# Substitutions in a minibinder against a Bordetella DUF1488 family protein

The target is a DUF1488 family protein from Bordetella.

Target sequence: MFDETARFSPNPKGVAFAFDDRGGDPCVGWVSVDALAELMGKDLSQSEALAAYEKHFCRIHAIVERKISVSQGSRVFVEDLFGA

Starting minibinder: HDPLLDELREAHAEARGRDRAILLVGIARVESFPGPLTRAQVAADLLRHIRFSEARRERLRRALREAAEEIAAGLGDTEEGRELLAQAEEVLAQ

In silico complex, binder last:
């Protein structure tokens, strides 16, 4: 899914993006390049990381929503891909 | 104290919809990795994608120019620095 808010962000390497938490006001999310690489099964360039984010948009946003609901922030790491 | 962050926070407070989301991501990027490379990247990106008032546009252009000067002084002989200087020049020519 195309997301014009998404930007590659270094140190740590990841993709930052805006999301709507249903209050109508945007919040910031972030997903590590390592998590995106795990989803894609390979190492990723900067442009590939943005494409991987768009490909896995729904899963990444679902993880963010879950983490926020339990007060664990809005950053997605590799370990979050394997949560309960 | 980062004048670009101050400018972005003021713009974000006034913004709505798409512009507000893009500004929020820009603020997060500058906060996460302070320095002239990030400031130049974010200022140039915002100038390309958001239509600001004349006054705010000029303040953002100043921030971009100042970041570019820092890059030239410290990172001008690096490939990343040269590429970003070229991007800054392109945006500032508009």
């Amino acid at each position: 899914m195309f997301d014009e808010t998404a930007r590659f962000s270094p140190n740590p390497k990841g993709v930052a993006f805006a999301f709507d938490d249903r209050g109508g006001d945007p919040c910031v999310g972030w997903v590590s390049v390592d998590a995106l690489a795990e989803l894609m099964g390979k190492d990723l360039s900067q442009s590939e990381a943005l494409a991987a984010y768009e490909k896995h948009f729904c899963r990444i946003h679902a993880i963010v929503e879950r983490k926020i609901s339990v007060s664990q922030g809005s950053r997605v790491f590799v370990e979050d891909l394997f949560g309960a | 104290h980062d004048p670009l962050l101050d400018e972005l926070r003021e713009a974000h407070a006034e913004a709505r919809g798409r512009d507000r989301a893009i500004l929020l991501v820009g603020i997060a990027r500058v906060e996460s990795f302070p320095g002239p490379l990030t400031r130049a990247q974010v200022a140039a990106d915002l100038l390309r994608h958001i239509r600001f008032s004349e006054a705010r546009r000029e303040r953002l252009r100043r921030a971009l120019r100042e970041a570019a000067e820092e890059i030239a002084a410290g990172l001008g002989d690096t490939e990343e620095g040269r590429e970003l200087l070229a991007q800054a020049e392109e945006v500032l020519a508009q």

All structures and outcomes here are computed, and none has been checked by experiment.

## p.Ala44Val and p.His49Gln

Both substitutions sit in binder helix 3, where Ala44 has no steady target contact and His49 only grazes target Arg7. The mutant ranks lower than the starting design, which remains the running best. Gln49 hydrogen bonds to target Arg7 and the backbone of Glu4, while Val44 stays clear. Binder Asp45 stops packing against Arg7, a loss that may outweigh the new bonds.

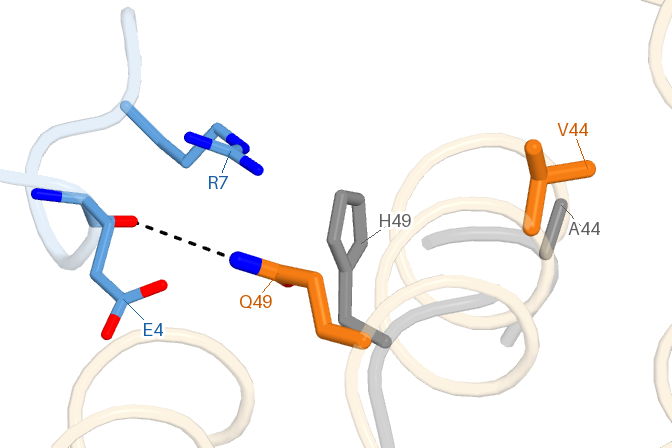
Substitutions p.His49Gln and p.Ala44Val with target Glu4 and Arg7, showing old side chains in gray, new ones in orange and target residues in blue. Throughout, dashed lines are the polar contacts of just the one model drawn; some don't hold up in repeat predictions, and the text doesn't count them.

## p.Ser32Ala

Binder Ser32, in helix 2, makes no lasting contact with the target. Removing its hydroxyl is predicted to be very damaging. The mutant has no reliable docked position, a result the contacts do not explain.

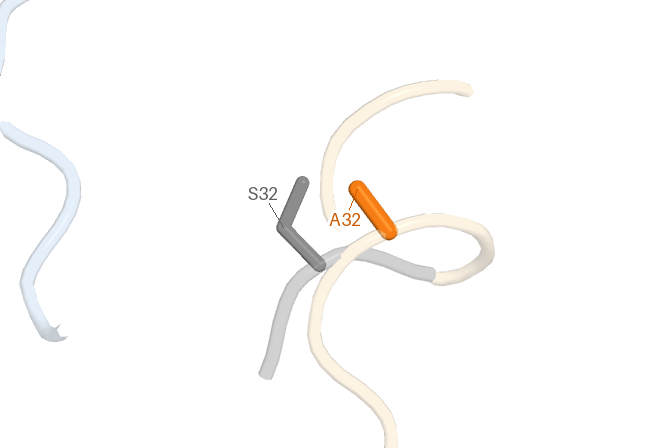
Substitution p.Ser32Ala, with no target residue close enough to draw.

## p.Asp45Pro

Binder Asp45, in helix 3, lies against target Arg7 and forms a salt bridge with it. With proline here, the design ranks far lower and cannot be placed with confidence. Proline has neither a charge nor a backbone NH, so it probably both removes the ion pair and disturbs the helix.

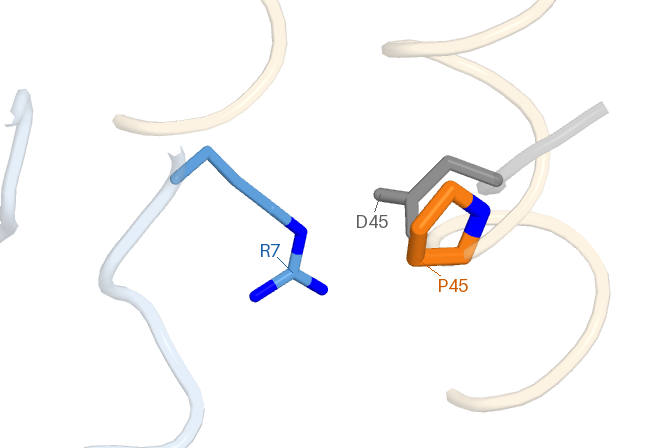
Substitution p.Asp45Pro overlaid on the earlier pose, beside target Arg7.

## p.Arg18Glu and p.Phe33Met

Binder Arg18, in helix 2, rests against target Glu4 in a salt bridge, and binder loop residue Phe33 covers target Pro10 and Asn11. The modelled interaction gets weaker. The binder docks differently, with Glu18 paired to target Arg59 and Met33 just brushing target Phe2. Repulsion from Glu4 could drive the move, though the lost aromatic ring may also matter.

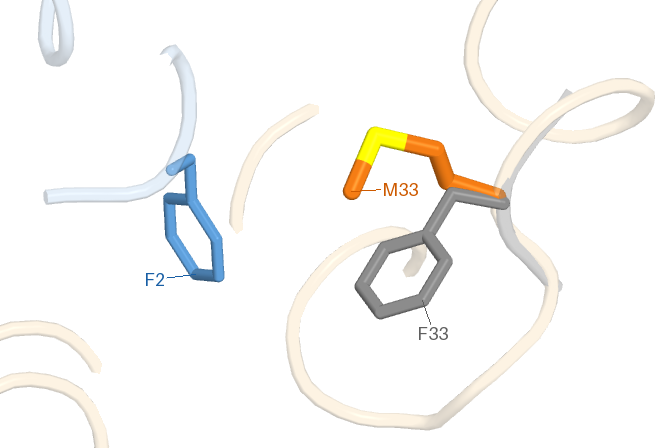
Substitution p.Phe33Met near target Phe2, with the old binder overlaid on the new pose.

## p.Leu24Trp

From helix 2, binder Leu24 contacts the target strand residues Pro26, Cys27 and Val28. The predicted effect of tryptophan is strongly negative, and no convincing complex emerges. The rigid indole is probably too bulky for a surface that leucine fits.

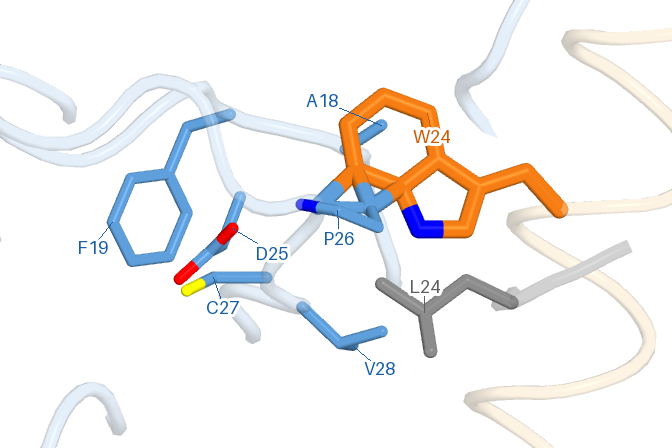
Substitution p.Leu24Trp with target Ala18, Phe19 and Asp25 through Val28.

## p.Arg18Asp

This time binder Arg18, the salt-bridge partner of target Glu4, changes alone. The mutant ranks far below the running best and its docking is uncertain. Aspartate replaces a long positive side chain with a short negative one, which suggests that pairing with Glu4 helps hold the binder in place.

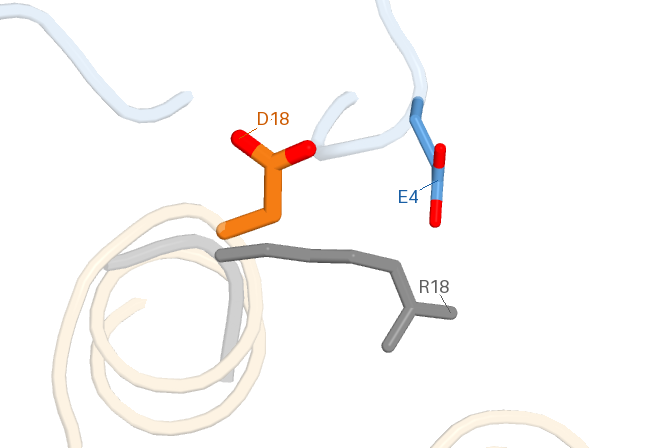
Substitution p.Arg18Asp beside target Glu4.

## p.Arg20Ala and p.Asp45Arg

Binder Arg20, in helix 2, forms a salt bridge with target Asp25, and binder Asp45 forms one with target Arg7. Together the substitutions are predicted to be highly damaging, leaving no trustworthy pose. Both ion pairs are removed and Arg45 would face a like charge, but their separate costs are unknown.

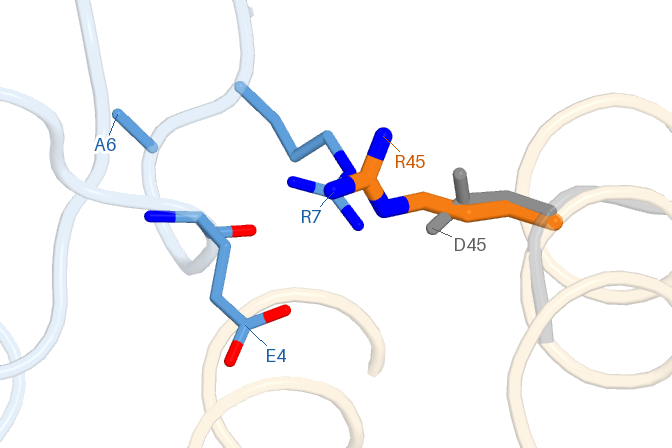
Substitution p.Asp45Arg overlaid on the earlier pose, with target Glu4, Ala6 and Arg7.

## p.Arg18His and p.Leu24Glu

In the running best, binder Arg18 pairs with target Glu4 and binder Leu24 lies across target Pro26 to Val28. The modelled interaction gets much weaker, with no dependable placement. Histidine is short and mostly neutral, and glutamate brings a charge to a nonpolar patch, so either could be responsible.

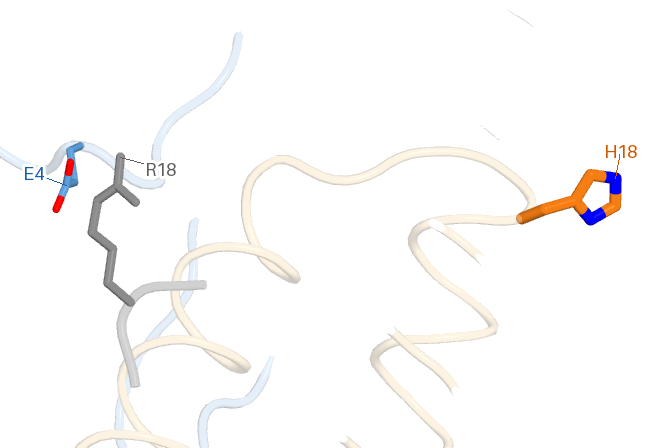
Substitution p.Arg18His overlaid on the earlier pose, beside target Glu4.

## p.Arg29Glu

Binder Arg29, in helix 2, presses against target Arg7, bringing like charges close. Reversing its charge makes the design rank far lower, and the model finds no credible binding mode. Charge complementarity with Arg7 is evidently not enough. One possibility is that a carboxylate is poorly accommodated so close to the target's strands.

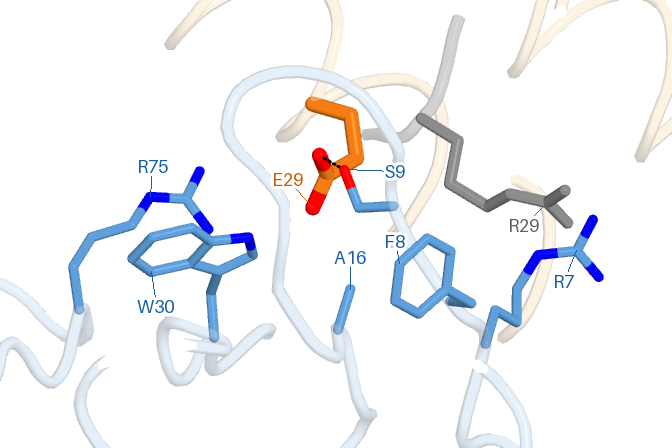
Substitution p.Arg29Glu among target Arg7, Phe8, Ser9, Ala16, Trp30 and Arg75.

## p.Arg20Leu and p.Ala21Val

These neighbours in binder helix 2 meet adjacent target residues: Arg20 pairs with Asp25, and Ala21 touches Pro26. The predicted effect is negative. Leu20 has no steady partner, and Val21 meets target Thr5 instead of Pro26.

Elsewhere, binder Phe33 leaves target Pro10 and Asn11 for Trp30, binder Arg29 reaches target Ala16, and binder Gln41 reaches target Pro10. The larger valine may nudge the helix, but its effect cannot be separated from the lost salt bridge.

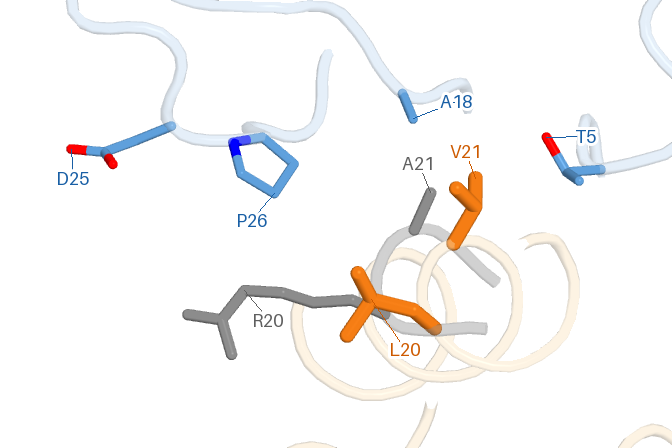
Substitutions p.Ala21Val and p.Arg20Leu with target Thr5, Ala18, Asp25 and Pro26.

## p.Leu4Phe and p.Arg29Gln

Binder Leu4, in helix 1, has no regular target contact, while binder Arg29 still sits against the like-charged target Arg7. This mutant ranks higher and becomes the running best, carrying both substitutions forward.

Phe4 stays off the target. Gln29 hydrogen bonds to target Ser9 and the backbone of Phe8, and leans on Ala16. A neutral amide probably suits this spot because it avoids repelling Arg7 and, unlike glutamate, can donate hydrogen bonds as well as accept them. Binder Ile22 now contacts target Arg7, and binder Phe33 trades target Pro10 and Asn11 for Trp30 and Arg75. The salt bridge from binder Arg20 to target Asp25 disappears, so it seems dispensable here.

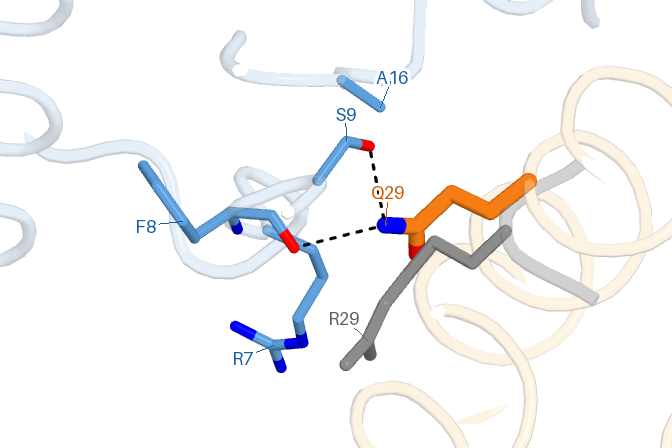
Substitution p.Arg29Gln with target Arg7, Phe8, Ser9 and Ala16.

## p.Ile22Tyr and p.Ala28Val

In helix 2 of the new running best, Ile22 contacts target Arg7 and Ala28 contacts target Val28. Enlarging both is predicted to be severely damaging, and the binder no longer docks convincingly. This helix face may have little spare room, although either substitution could be the cause.

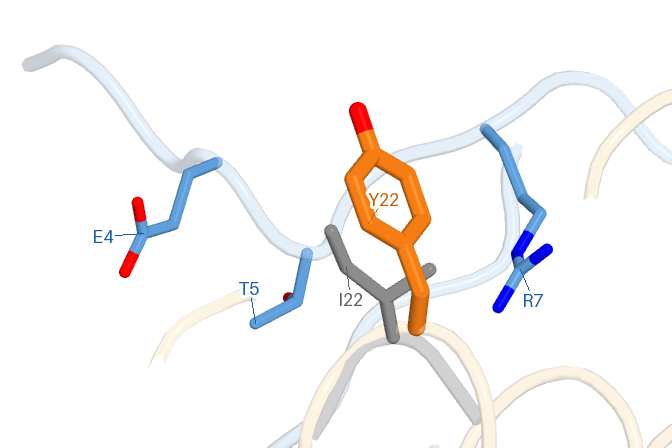
Substitution p.Ile22Tyr with target Glu4, Thr5 and Arg7.

## p.Phe4Leu

Binder Phe4 has no steady target contact, and this substitution restores the original leucine in helix 1. The modelled interaction gets stronger, so the mutant takes over as the running best. Leu4 also stays off the target, leaving the gain unexplained by contacts. Because this design differs from the start only by p.Arg29Gln, the glutamine can now be credited with a predicted benefit of its own.

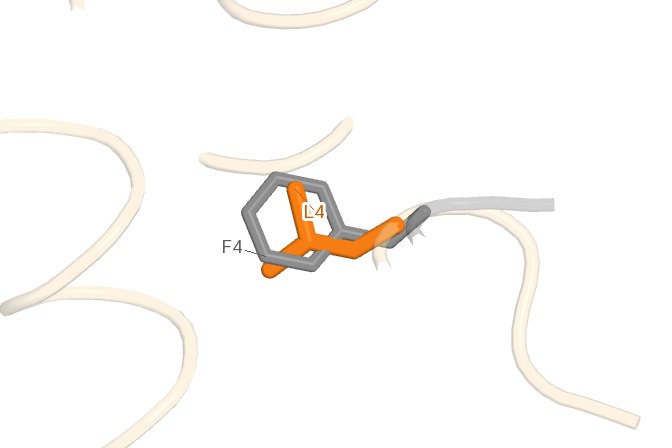
Substitution p.Phe4Leu, with no target residue within drawing distance.

## p.Leu37Val and p.Glu80Arg

Binder Leu37, in helix 3, covers target Pro10 and Asn11, and binder Glu80, in helix 5, lies along target Lys13 in a salt bridge. The mutant ranks far lower. Neither new residue keeps a steady contact, plausibly because valine is too short and arginine repels the lysine.

Binder Ile22 shifts from target Arg7 to Thr5, binder Phe33 from target Trp30 to Asn11, and binder Gln29 loses target Ala16. Binder Asp45 gains a salt bridge to target Arg7, which apparently does not compensate.

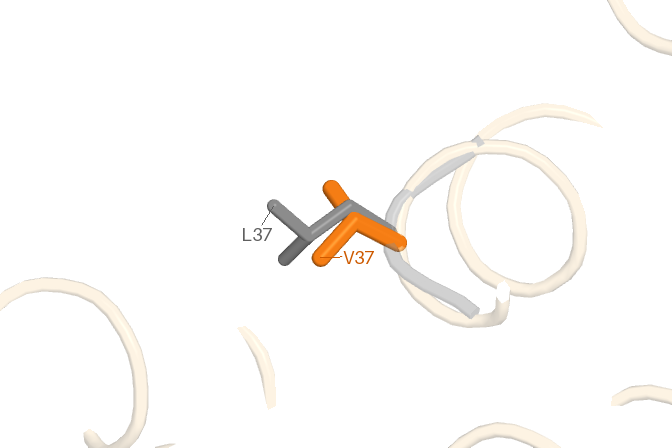
Substitution p.Leu37Val with the old binder overlaid on the new pose and no target residue near enough to draw.

## p.Val25Ala

Binder Val25, in helix 2, nestles among the target strand residues Arg7, Ala16, Phe17 and Ala18. Trimming it to alanine has a strongly negative predicted effect, and the pose becomes unreliable. The missing methyl groups probably leave a gap in the middle of the interface.

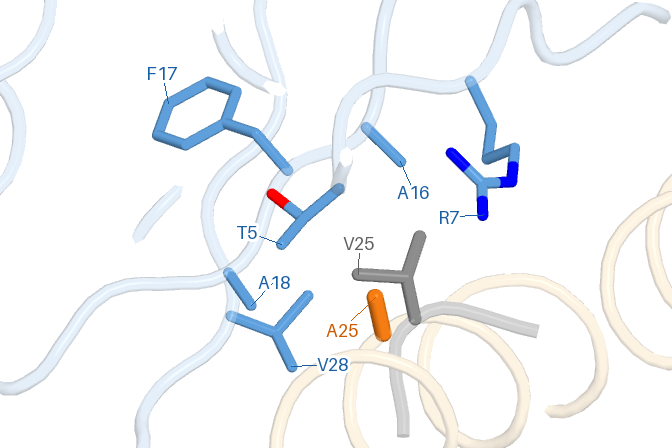
Substitution p.Val25Ala with target Thr5, Arg7, Ala16, Phe17, Ala18 and Val28.

## p.Val25Tyr

The same binder valine, seated against target Arg7 and Ala16 to Ala18, now becomes tyrosine. The modelled interaction gets far weaker, again without a well-defined complex. Taken with the alanine mutant, this suggests a site with a narrow size preference, which valine fills and an aromatic ring overcrowds.

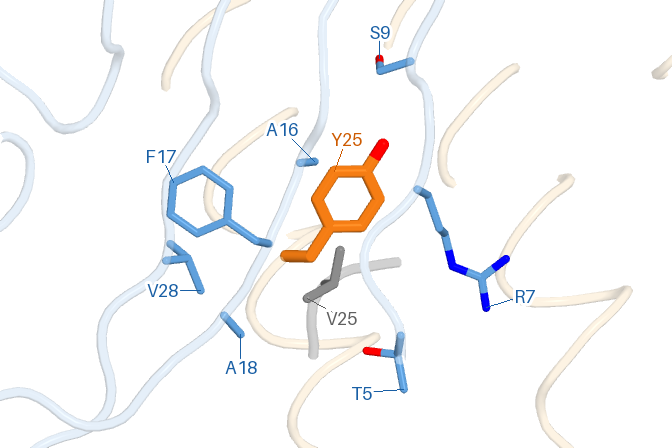
Substitution p.Val25Tyr with target Thr5, Arg7, Ser9, Ala16, Phe17, Ala18 and Val28.

## p.Ala44Val and p.His49Asp

In binder helix 3, Ala44 still has no steady partner and His49 makes only slight contact with target Arg7. The pair is predicted to be advantageous, and both substitutions enter the running best. Asp49 forms a salt bridge with Arg7, while Val44 stays off the target.

The earlier mutant combining Val44 with Gln49 ranks lower than its parent, which points to the negative charge as the useful feature. That remains an inference, since the parents differ at position 29 and neither substitution is tested alone.

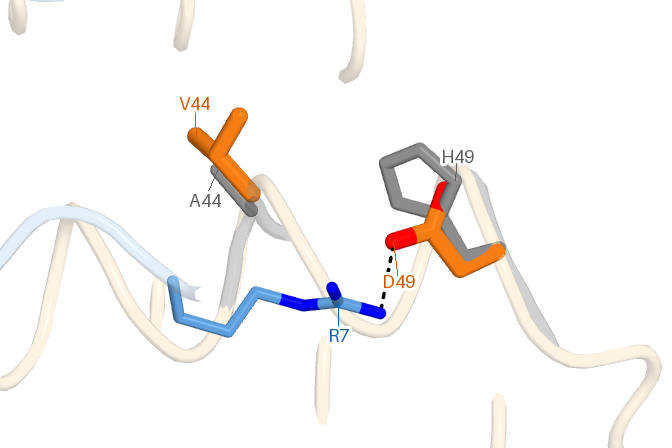
Substitutions p.His49Asp and p.Ala44Val with target Arg7.

## The overall best design

The best design carries p.Arg29Gln, p.Ala44Val and p.His49Asp. It ranks far higher than the start, and its interface is predicted with confidence.

Final sequence: HDPLLDELREAHAEARGRDRAILLVGIAQVESFPGPLTRAQVAVDLLRDIRFSEARRERLRRALREAAEEIAAGLGDTEEGRELLAQAEEVLAQ

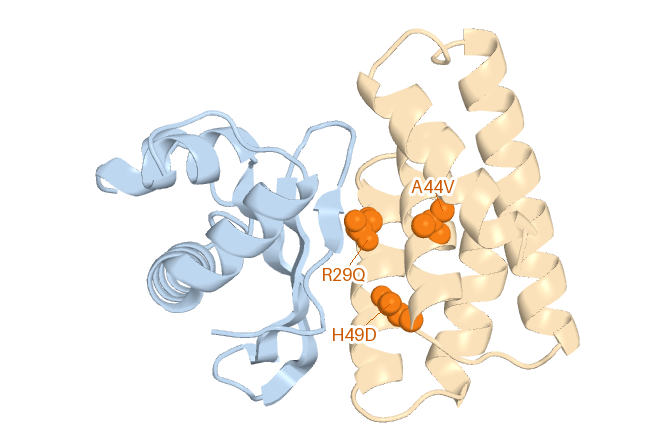
The final complex, with the target in pale blue, the binder in pale orange and side chains that differ from the start as orange spheres.

## What this target wants from a binder

The predictions favor a helix 2 that fits closely against the target's strands through modest nonpolar side chains. Binder Val25 sits on target Arg7 and Ala16 to Ala18, Leu24 on Pro26 and Val28, Ala28 on Val28, and Ile22 on Arg7. At binder position 29, they favor a neutral amide that hydrogen bonds to target Phe8 and Ser9.

Around this core, the favored charges are complementary: binder Arg18 with target Glu4, Asp49 with Arg7, and Glu80 with Lys13. Binder Asp45 also rests against target Arg7. Binder Phe33 lays its ring against target Ser9, Pro12, Trp30 and Arg75, while binder Leu37, Gln41 and Leu84 gather around target Pro10. Support for several of these comes only from modelled contacts or paired substitutions.

In the binder, the predictions argue against shrinking Val25, placing large aromatics at 24 or 25, putting acids at 18 or 29, and introducing proline at 45. They also favor keeping Ser32 and Leu4, even though neither holds a steady contact with the target.